# Fitting a Nanobody to a Charged Helical Surface

A helical surface rich in charged residues poses a chemical problem. Its lysines, arginines and carboxylates are well solvated, so a binder that covers them must replace the lost water with polar partners while also fitting the nonpolar side chains between them. The target here, a four helix bundle protein from Hallella, presents such a surface.

Target sequence: MTEYNAILEKSKRFAVRIVKLYRYLDKTKVPRALSDQILRSGTSIGANAAEAHLAPSSTDFYCKLGISLKEAKETEYWLYVLHGADFIDGRSYESINDDCVEILKILTAILKNRPNRTGKG

Starting nanobody sequence: QVQLQESGGGLVQAGGSLTLSCAVSGLISDLYGTGWFRQAPGKEREFVAAISDFSGSGYYTDSVKGRFTISRDNAKNTVFLQMNSLKPEDTAVYYCAAQGLKGGFFFGEPESMDYWGQGTQVTVSS

Modelled complex:
Amino acid sequence: MTEYNAILEKSKRFAVRIVKLYRYLDKTKVPRALSDQILRSGTSIGANAAEAHLAPSSTDFYCKLGISLKEAKETEYWLYVLHGADFIDGRSYESINDDCVEILKILTAILKNRPNRTGKG
Amino acid sequence: QVQLQESGGGLVQAGGSLTLSCAVSGLISDLYGTGWFRQAPGKEREFVAAISDFSGSGYYTDSVKGRFTISRDNAKNTVFLQMNSLKPEDTAVYYCAAQGLKGGFFFGEPESMDYWGQGTQVTVSS
Repeated sequence: MTEYNAILEKSKRFAVRIVKLYRYLDKTKVPRALSDQILRSGTSIGANAAEAHLAPSSTDFYCKLGISLKEAKETEYWLYVLHGADFIDGRSYESINDDCVEILKILTAILKNRPNRTGKG
Repeated sequence: QVQLQESGGGLVQAGGSLTLSCAVSGLISDLYGTGWFRQAPGKEREFVAAISDFSGSGYYTDSVKGRFTISRDNAKNTVFLQMNSLKPEDTAVYYCAAQGLKGGFFFGEPESMDYWGQGTQVTVSS
């Protein structure tokens, strides 16, 4: 129901999809350095979002989601590189990049709507 | 343990329209995408369209873009393929397919799909 609950669900499903992409890249001999980067960044989105649930403060909660946003932006970059280097075709790129962009939109909305609170940590 | 049941196939004149339905039942919570493949006599099964369970976005093979629209009714767990401006080249058996946990990455590869329907015939006469 909430945007945070949506990001938890979507980031888990996205992480599984990233693992599927990683297996394809490994099978087709894409340089391991590239595939390792997107595996790390793509699965870290959900890991950091899940850790936000255990945050002891509002400040820590938004900090963890900020890390999730950074990882999502990095994942978008690696998807662009994979497509631009012809390691994945345009339809495949469109499909997973659309999922990544959905996550970016949700995280951006959460972080922009953060209540104005200062002095908490 | 997902079942897919197609309906809506039939005979139609070139330029006409048909709507295919795919009713999805069973353990649907783990599906990543549902879509349509088709197989003409003597040809390989080819991707037509898919809809992401994640974003709700539709993806199409080039030959059907602008003519076919994929959609989903979540309340009925049903995926639709609206086929307009049909051509004789669209004649084929149309299969509903879904990607689950064990499937591959691509919606466009038959090997990436975990579940298949039995198919419905679409015949477009000139």

All complexes described here are computer models, and the outcomes are predicted from them rather than measured. Each trial mutates the parent, meaning the best design so far. Residues are numbered sequentially along each chain, without an antibody numbering scheme, and belong to the nanobody unless marked as the target's.

## Trial 1: Phe54 to Tyr

This mutation adds a hydroxyl to an aromatic ring in CDR2. The starting design has no reliable placement on the target, so the partners of Phe54 are unknown. The variant ranks lower. Its placement is also uncertain, leaving no contacts to explain the decline.

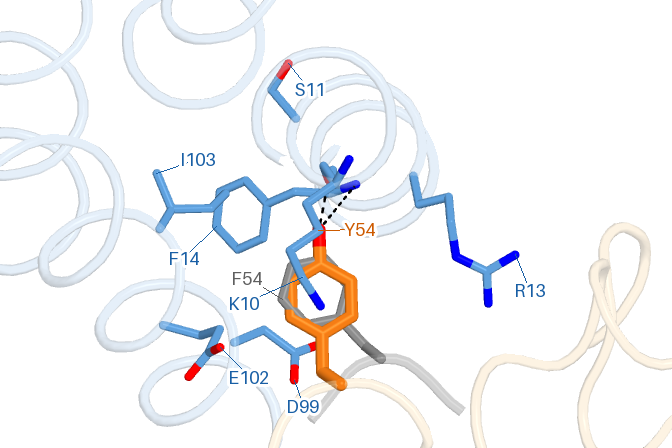
Phe54 to Tyr, with the old side chain gray, the new one orange and target residues, including Lys10, Phe14 and Asp99, blue. Only one of the repeated predictions is pictured each time, with dashes for its possible hydrogen bonds; the description keeps to bonds found in a majority of the models.

## Trial 2: Ser52 to Ile, Phe54 to Tyr, Gly104 to Ala

Tyr54 now comes with nonpolar additions in CDR2 and CDR3, at positions with no established contacts. The combination ranks below the parent and has no dependable pose. Tyr54 may contribute, given its result alone.

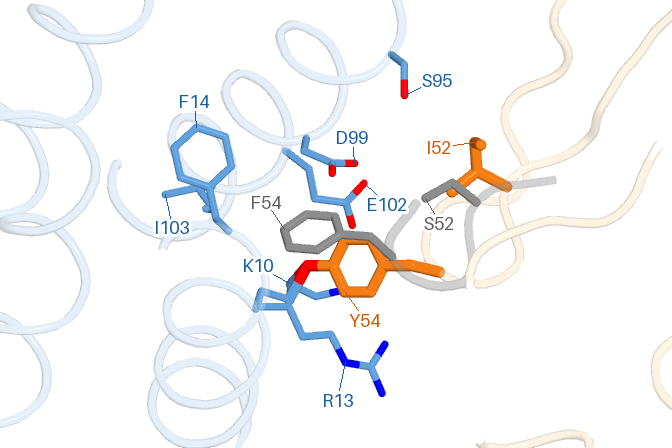
Phe54 to Tyr and Ser52 to Ile, with target residues including Phe14, Ser95 and Asp99.

## Trial 3: Phe54 to Glu

A flexible carboxylate replaces the same unplaced ring. The rank is about the same, and the parent stays. With neither design clearly docked, the tie says little about whether this position suits a charge.

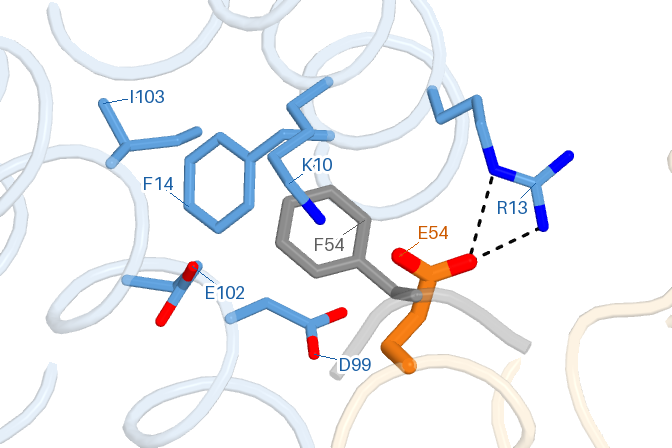
Phe54 to Glu, with target residues including Lys10, Arg13 and Glu102.

## Trial 4: Tyr59 to Asn

Tyr59 of CDR2, which has no known partner in the parent, becomes a small amide. The ranking is essentially unchanged. Asn59 lies against target Arg91 in the model, but that contact brings no evident advantage, and the mutation is not kept.

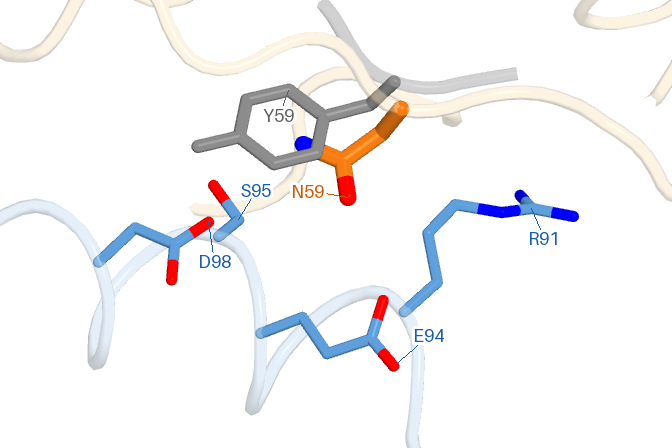
Tyr59 to Asn, with target Arg91, Glu94, Ser95 and Asp98.

## Trial 5: Ser57 to Leu, Gly104 to Asp, Phe105 to Arg

CDR2 gains a leucine, and CDR3 exchanges a glycine and a ring for adjacent opposite charges. None of the old residues has assignable contacts. This variant ranks lower, and without a trustworthy complex the cause remains open.

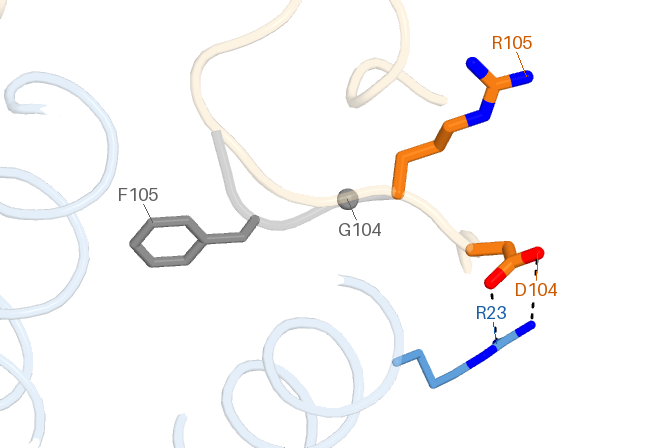
Phe105 to Arg and Gly104 to Asp, with target Arg23 and the old binder superimposed on the new pose.

## Trial 6: Tyr32 to Ser

This CDR1 mutation keeps a hydroxyl but removes a ring whose partners are undetermined. The design falls in rank and still lacks a settled pose. Loss of aromatic packing surface is a plausible reason.

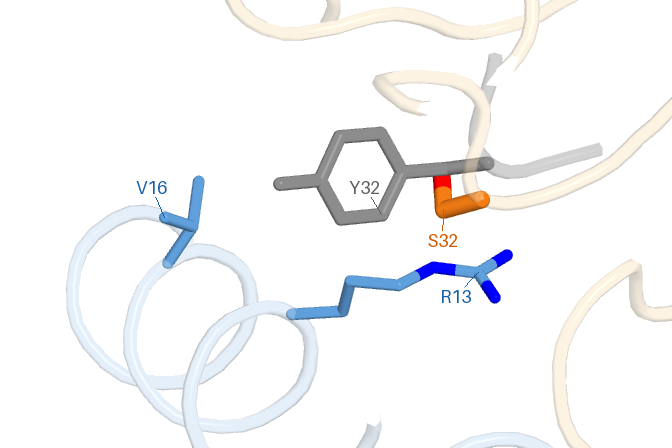
Tyr32 to Ser, with target Arg13 and Val16.

## Trial 7: Asp30 to Ile, Phe54 to Tyr, Lys102 to Ala

Charges are removed from CDR1 and CDR3 alongside the tyrosine substitution, again with no parental contacts to consult. The result ranks lower, with its docking unresolved. Tyr54 may once more be a liability, and the starting design remains the parent.

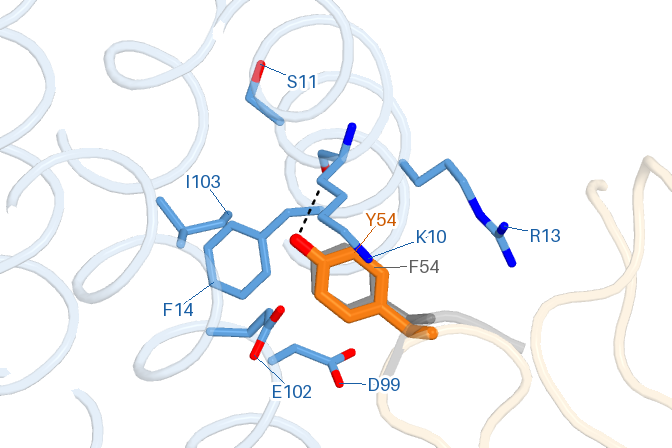
Phe54 to Tyr, with target residues including Arg13, Phe14 and Ile103.

## Trial 8: Gly108 to Glu

A CDR3 glycine with no defined contacts acquires an acidic side chain. The variant ranks far higher and becomes the parent.

The nanobody now has a well-defined pose, in which Glu108 rests against target Arg91 and forms a salt bridge with it. This pairing probably anchors the loop, outweighing repulsion from nearby target Asp89. Replacing glycine may also restrict the loop's motion.

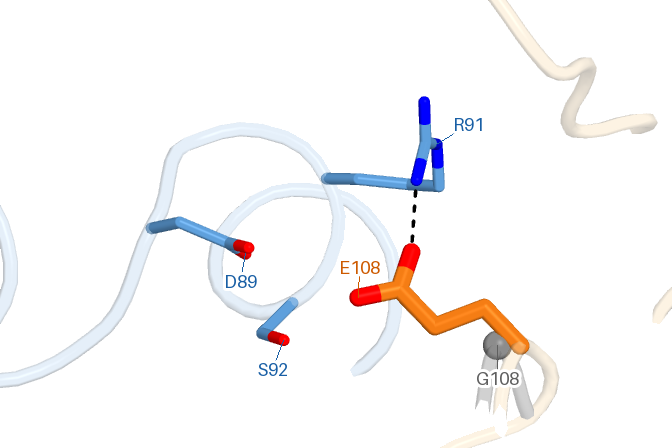
Gly108 to Glu, with target Asp89, Arg91 and Ser92.

## Trial 9: Leu31 to Ile, Phe54 to Ile, Phe106 to Leu

In the parent, Leu31 of CDR1 makes a backbone hydrogen bond with target Arg13. Phe54 makes one with target Lys10 and touches target Lys10, Phe14, Asp99, Glu102 and Ile103. Phe106 of CDR3 meets target Tyr24 and Ser92. Together the mutations rank far higher, and all are carried forward.

Both backbone bonds persist. Ile54 trades target Ile103 for target Arg13, while Leu106 keeps only target Tyr24. Nearby, Asp53 gains a salt bridge to target Arg13 and Ser55 gains hydrogen bonds to target Asp99, although Tyr32 and Phe105 lose contacts with target Arg17. A smaller residue at 54 may let CDR2 seat better, but this trial cannot apportion credit.

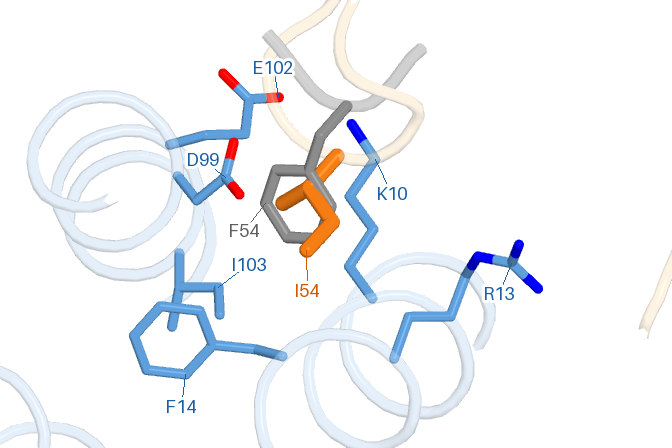
Phe54 to Ile, with target residues including Lys10, Arg13, Phe14 and Asp99.

## Trial 10: Leu106 to Phe

Leu106, which touches target Tyr24, reverts to phenylalanine. The two designs rank about level, so leucine stays. The ring regains target Ser92, while Phe105 loses target Tyr24 and Ile54 loses target Glu102. Since either side chain serves at 106, the preceding gain probably comes from Ile31, Ile54 or both.

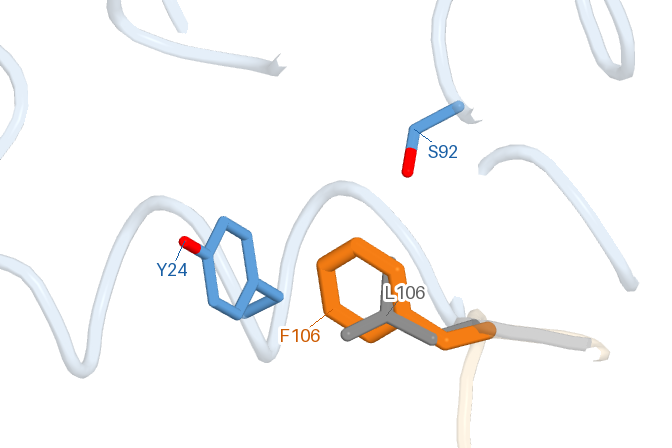
Leu106 to Phe, with target Tyr24 and Ser92.

## Trial 11: Ile28 to Gln, Ile54 to Lys, Gly103 to Ile

Ile28 of CDR1 only grazes target Arg13, and Ile54 sits among target Lys10, Arg13, Phe14, Asp99 and Glu102. Gly103 of CDR3 shares a backbone hydrogen bond with target Lys20. The variant ranks far lower.

It no longer docks in a reliable position. Lysine may be costly to bury beside the target's basic residues, or a branched side chain at 103 may distort CDR3, but the mutations are not tested separately.

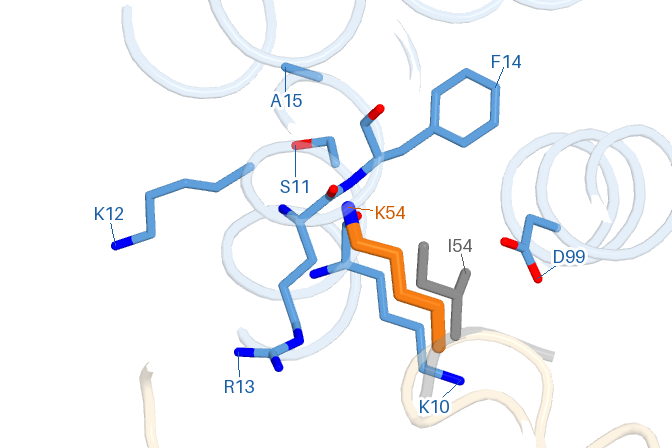
Ile54 to Lys, with the variant superimposed on the earlier design's pose and target residues including Lys10, Arg13 and Phe14.

## Trial 12: Asp53 to Trp

Asp53 of CDR2 forms a salt bridge with target Arg13, and its replacement is a large, neutral indole. The mutant ranks higher and is the new parent.

Trp53 lies against that same arginine. CDR1 also engages more fully: Ile28 gains a backbone hydrogen bond with target Arg13, Asp30 meets target Val16, and Tyr32 meets target Arg17. These gains apparently outweigh the lost links from Ile54 to target Glu102, Asp62 to target Arg91 and Leu101 to target Lys20. Arginine offers a flat surface as well as a charge, and covering it may be worth more here than an ion pair.

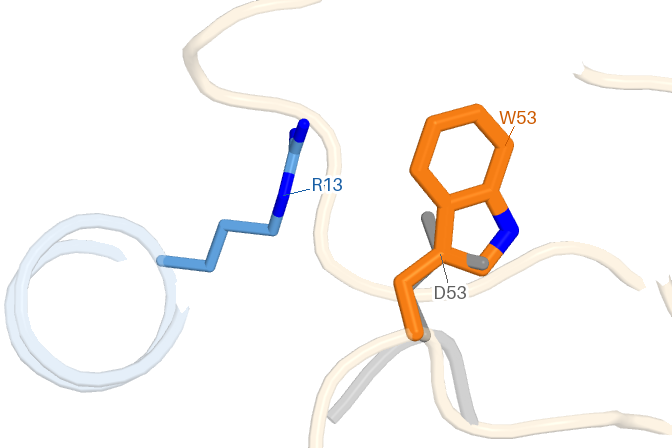
Asp53 to Trp, with target Arg13.

## Trial 13: Tyr59 to Lys

Tyr59 now rests on target Glu94 and Ser95 and hydrogen bonds to target Asp98. Placing lysine beside these acids lowers the rank.

Lys59 forms a salt bridge with target Asp98 and still touches target Glu94, but leaves target Ser95. Despite some new CDR2 contacts, Ser29 loses its backbone bond with target Arg13, Asp30 leaves target Val16, and Ile54 leaves target Ile103. The ion pair seems not to repay this rearrangement. Asparagine's earlier tie, in a different parent, cautions against calling the ring essential.

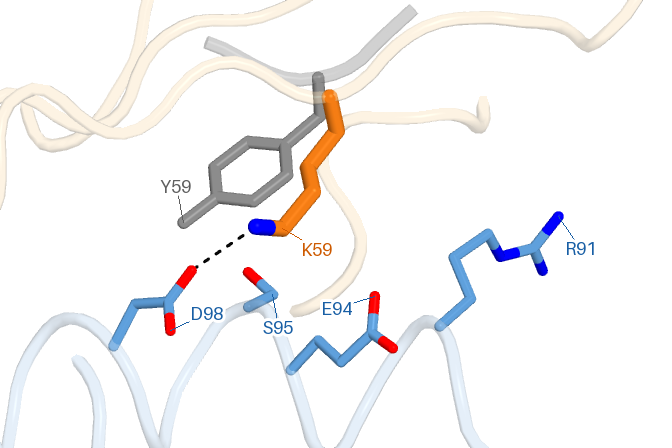
Tyr59 to Lys, with target Arg91, Glu94, Ser95 and Asp98.

## Trial 14: Ile31 to Thr, Ile54 to Leu, Asp114 to Arg

Ile31 has its backbone bond with target Arg13, and Ile54 packs against target Arg13, Phe14, Asp99 and Ile103. Asp114 of CDR3 forms a salt bridge with target Lys20. This combination ranks far below the parent.

Thr31 keeps the bond, and Leu54 exchanges target Arg13 for packing against target Lys10 and Glu102. Arg114 finds no stable partner, while Tyr32 loses target Val16 and Lys20, and Asp30 loses target Val16. Charge reversal beside the lysine is a likely cause, though the other mutations may share the blame.

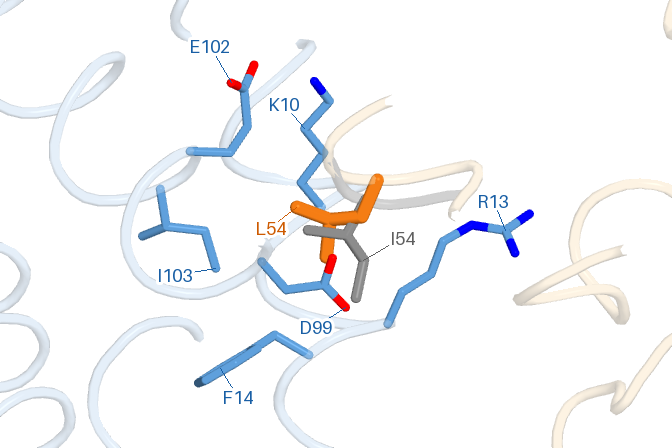
Ile54 to Leu, with target residues including Lys10, Phe14, Glu102 and Ile103.

## Trial 15: Ser52 to Thr

Ser52 of CDR2 hydrogen bonds to target Asp99, and threonine adds a methyl group next to the hydroxyl. The variant ranks lower and is set aside.

Thr52 keeps the bond and adds packing, while Ser57 reaches target Asp98 and Ile54 reaches target Arg17. However, Ser29, Asp30 and Ile54 lose the same contacts as in trial 13. The extra bulk may nudge the loops into a less favorable position.

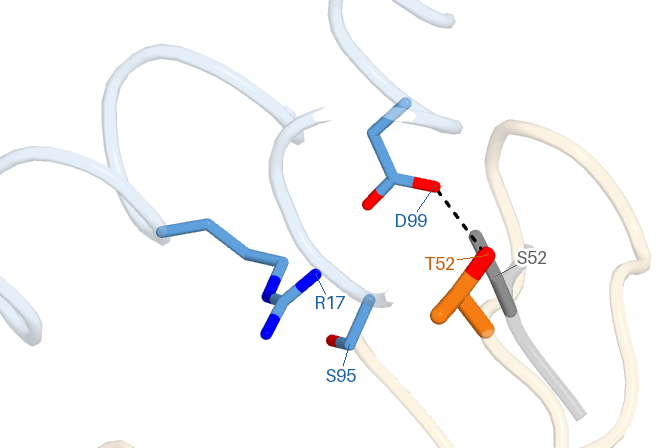
Ser52 to Thr, with target Arg17, Ser95 and Asp99.

## What the target asks of a binder

The best design comes from trial 12 and carries Leu31 to Ile, Asp53 to Trp, Phe54 to Ile, Phe106 to Leu and Gly108 to Glu. It ranks far higher than the start, and its interface is predicted with confidence.

Final sequence: QVQLQESGGGLVQAGGSLTLSCAVSGLISDIYGTGWFRQAPGKEREFVAAISWISGSGYYTDSVKGRFTISRDNAKNTVFLQMNSLKPEDTAVYYCAAQGLKGGFLFEEPESMDYWGQGTQVTVSS

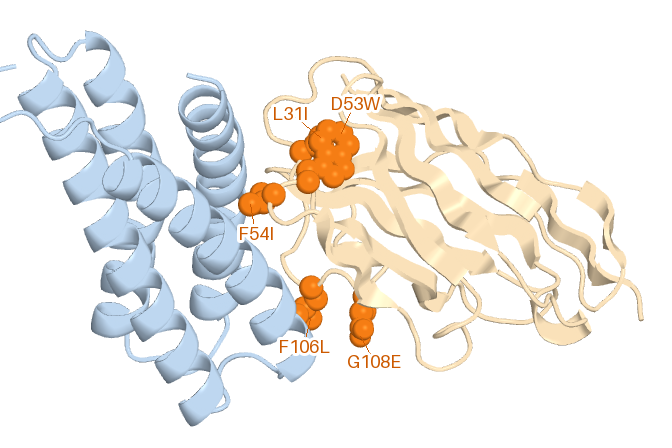
The whole final complex, with the target pale blue, the binder pale orange and side chains that differ from the start as orange spheres.

The predictions favor treating the target's basic residues individually. Target Arg91 pairs with an acid at 108, and target Lys20 with an acid at 114, whereas target Arg13 is better served by tryptophan at 53 than by aspartate.

Nonpolar packing supports these pairings. Ile54 covers target Phe14 and Ile103, although its benefit is never isolated. Tyr32 spans target Arg13, Val16, Arg17 and Lys20, and Phe105 meets target Leu21, Tyr24 and Ile96. Position 106 accepts leucine or phenylalanine. At target Asp98 and Asp99, the preferred model uses neutral hydrogen bonding from Tyr59, Ser52 and Ser55.

The predictions disfavor lysine at 59, threonine at 52 and, in the starting design, tyrosine at 54 or serine at 32. Less directly, they argue against positive charge at 54 or 114 and bulk at 103. A new local contact is favored only when the interface as a whole can afford it.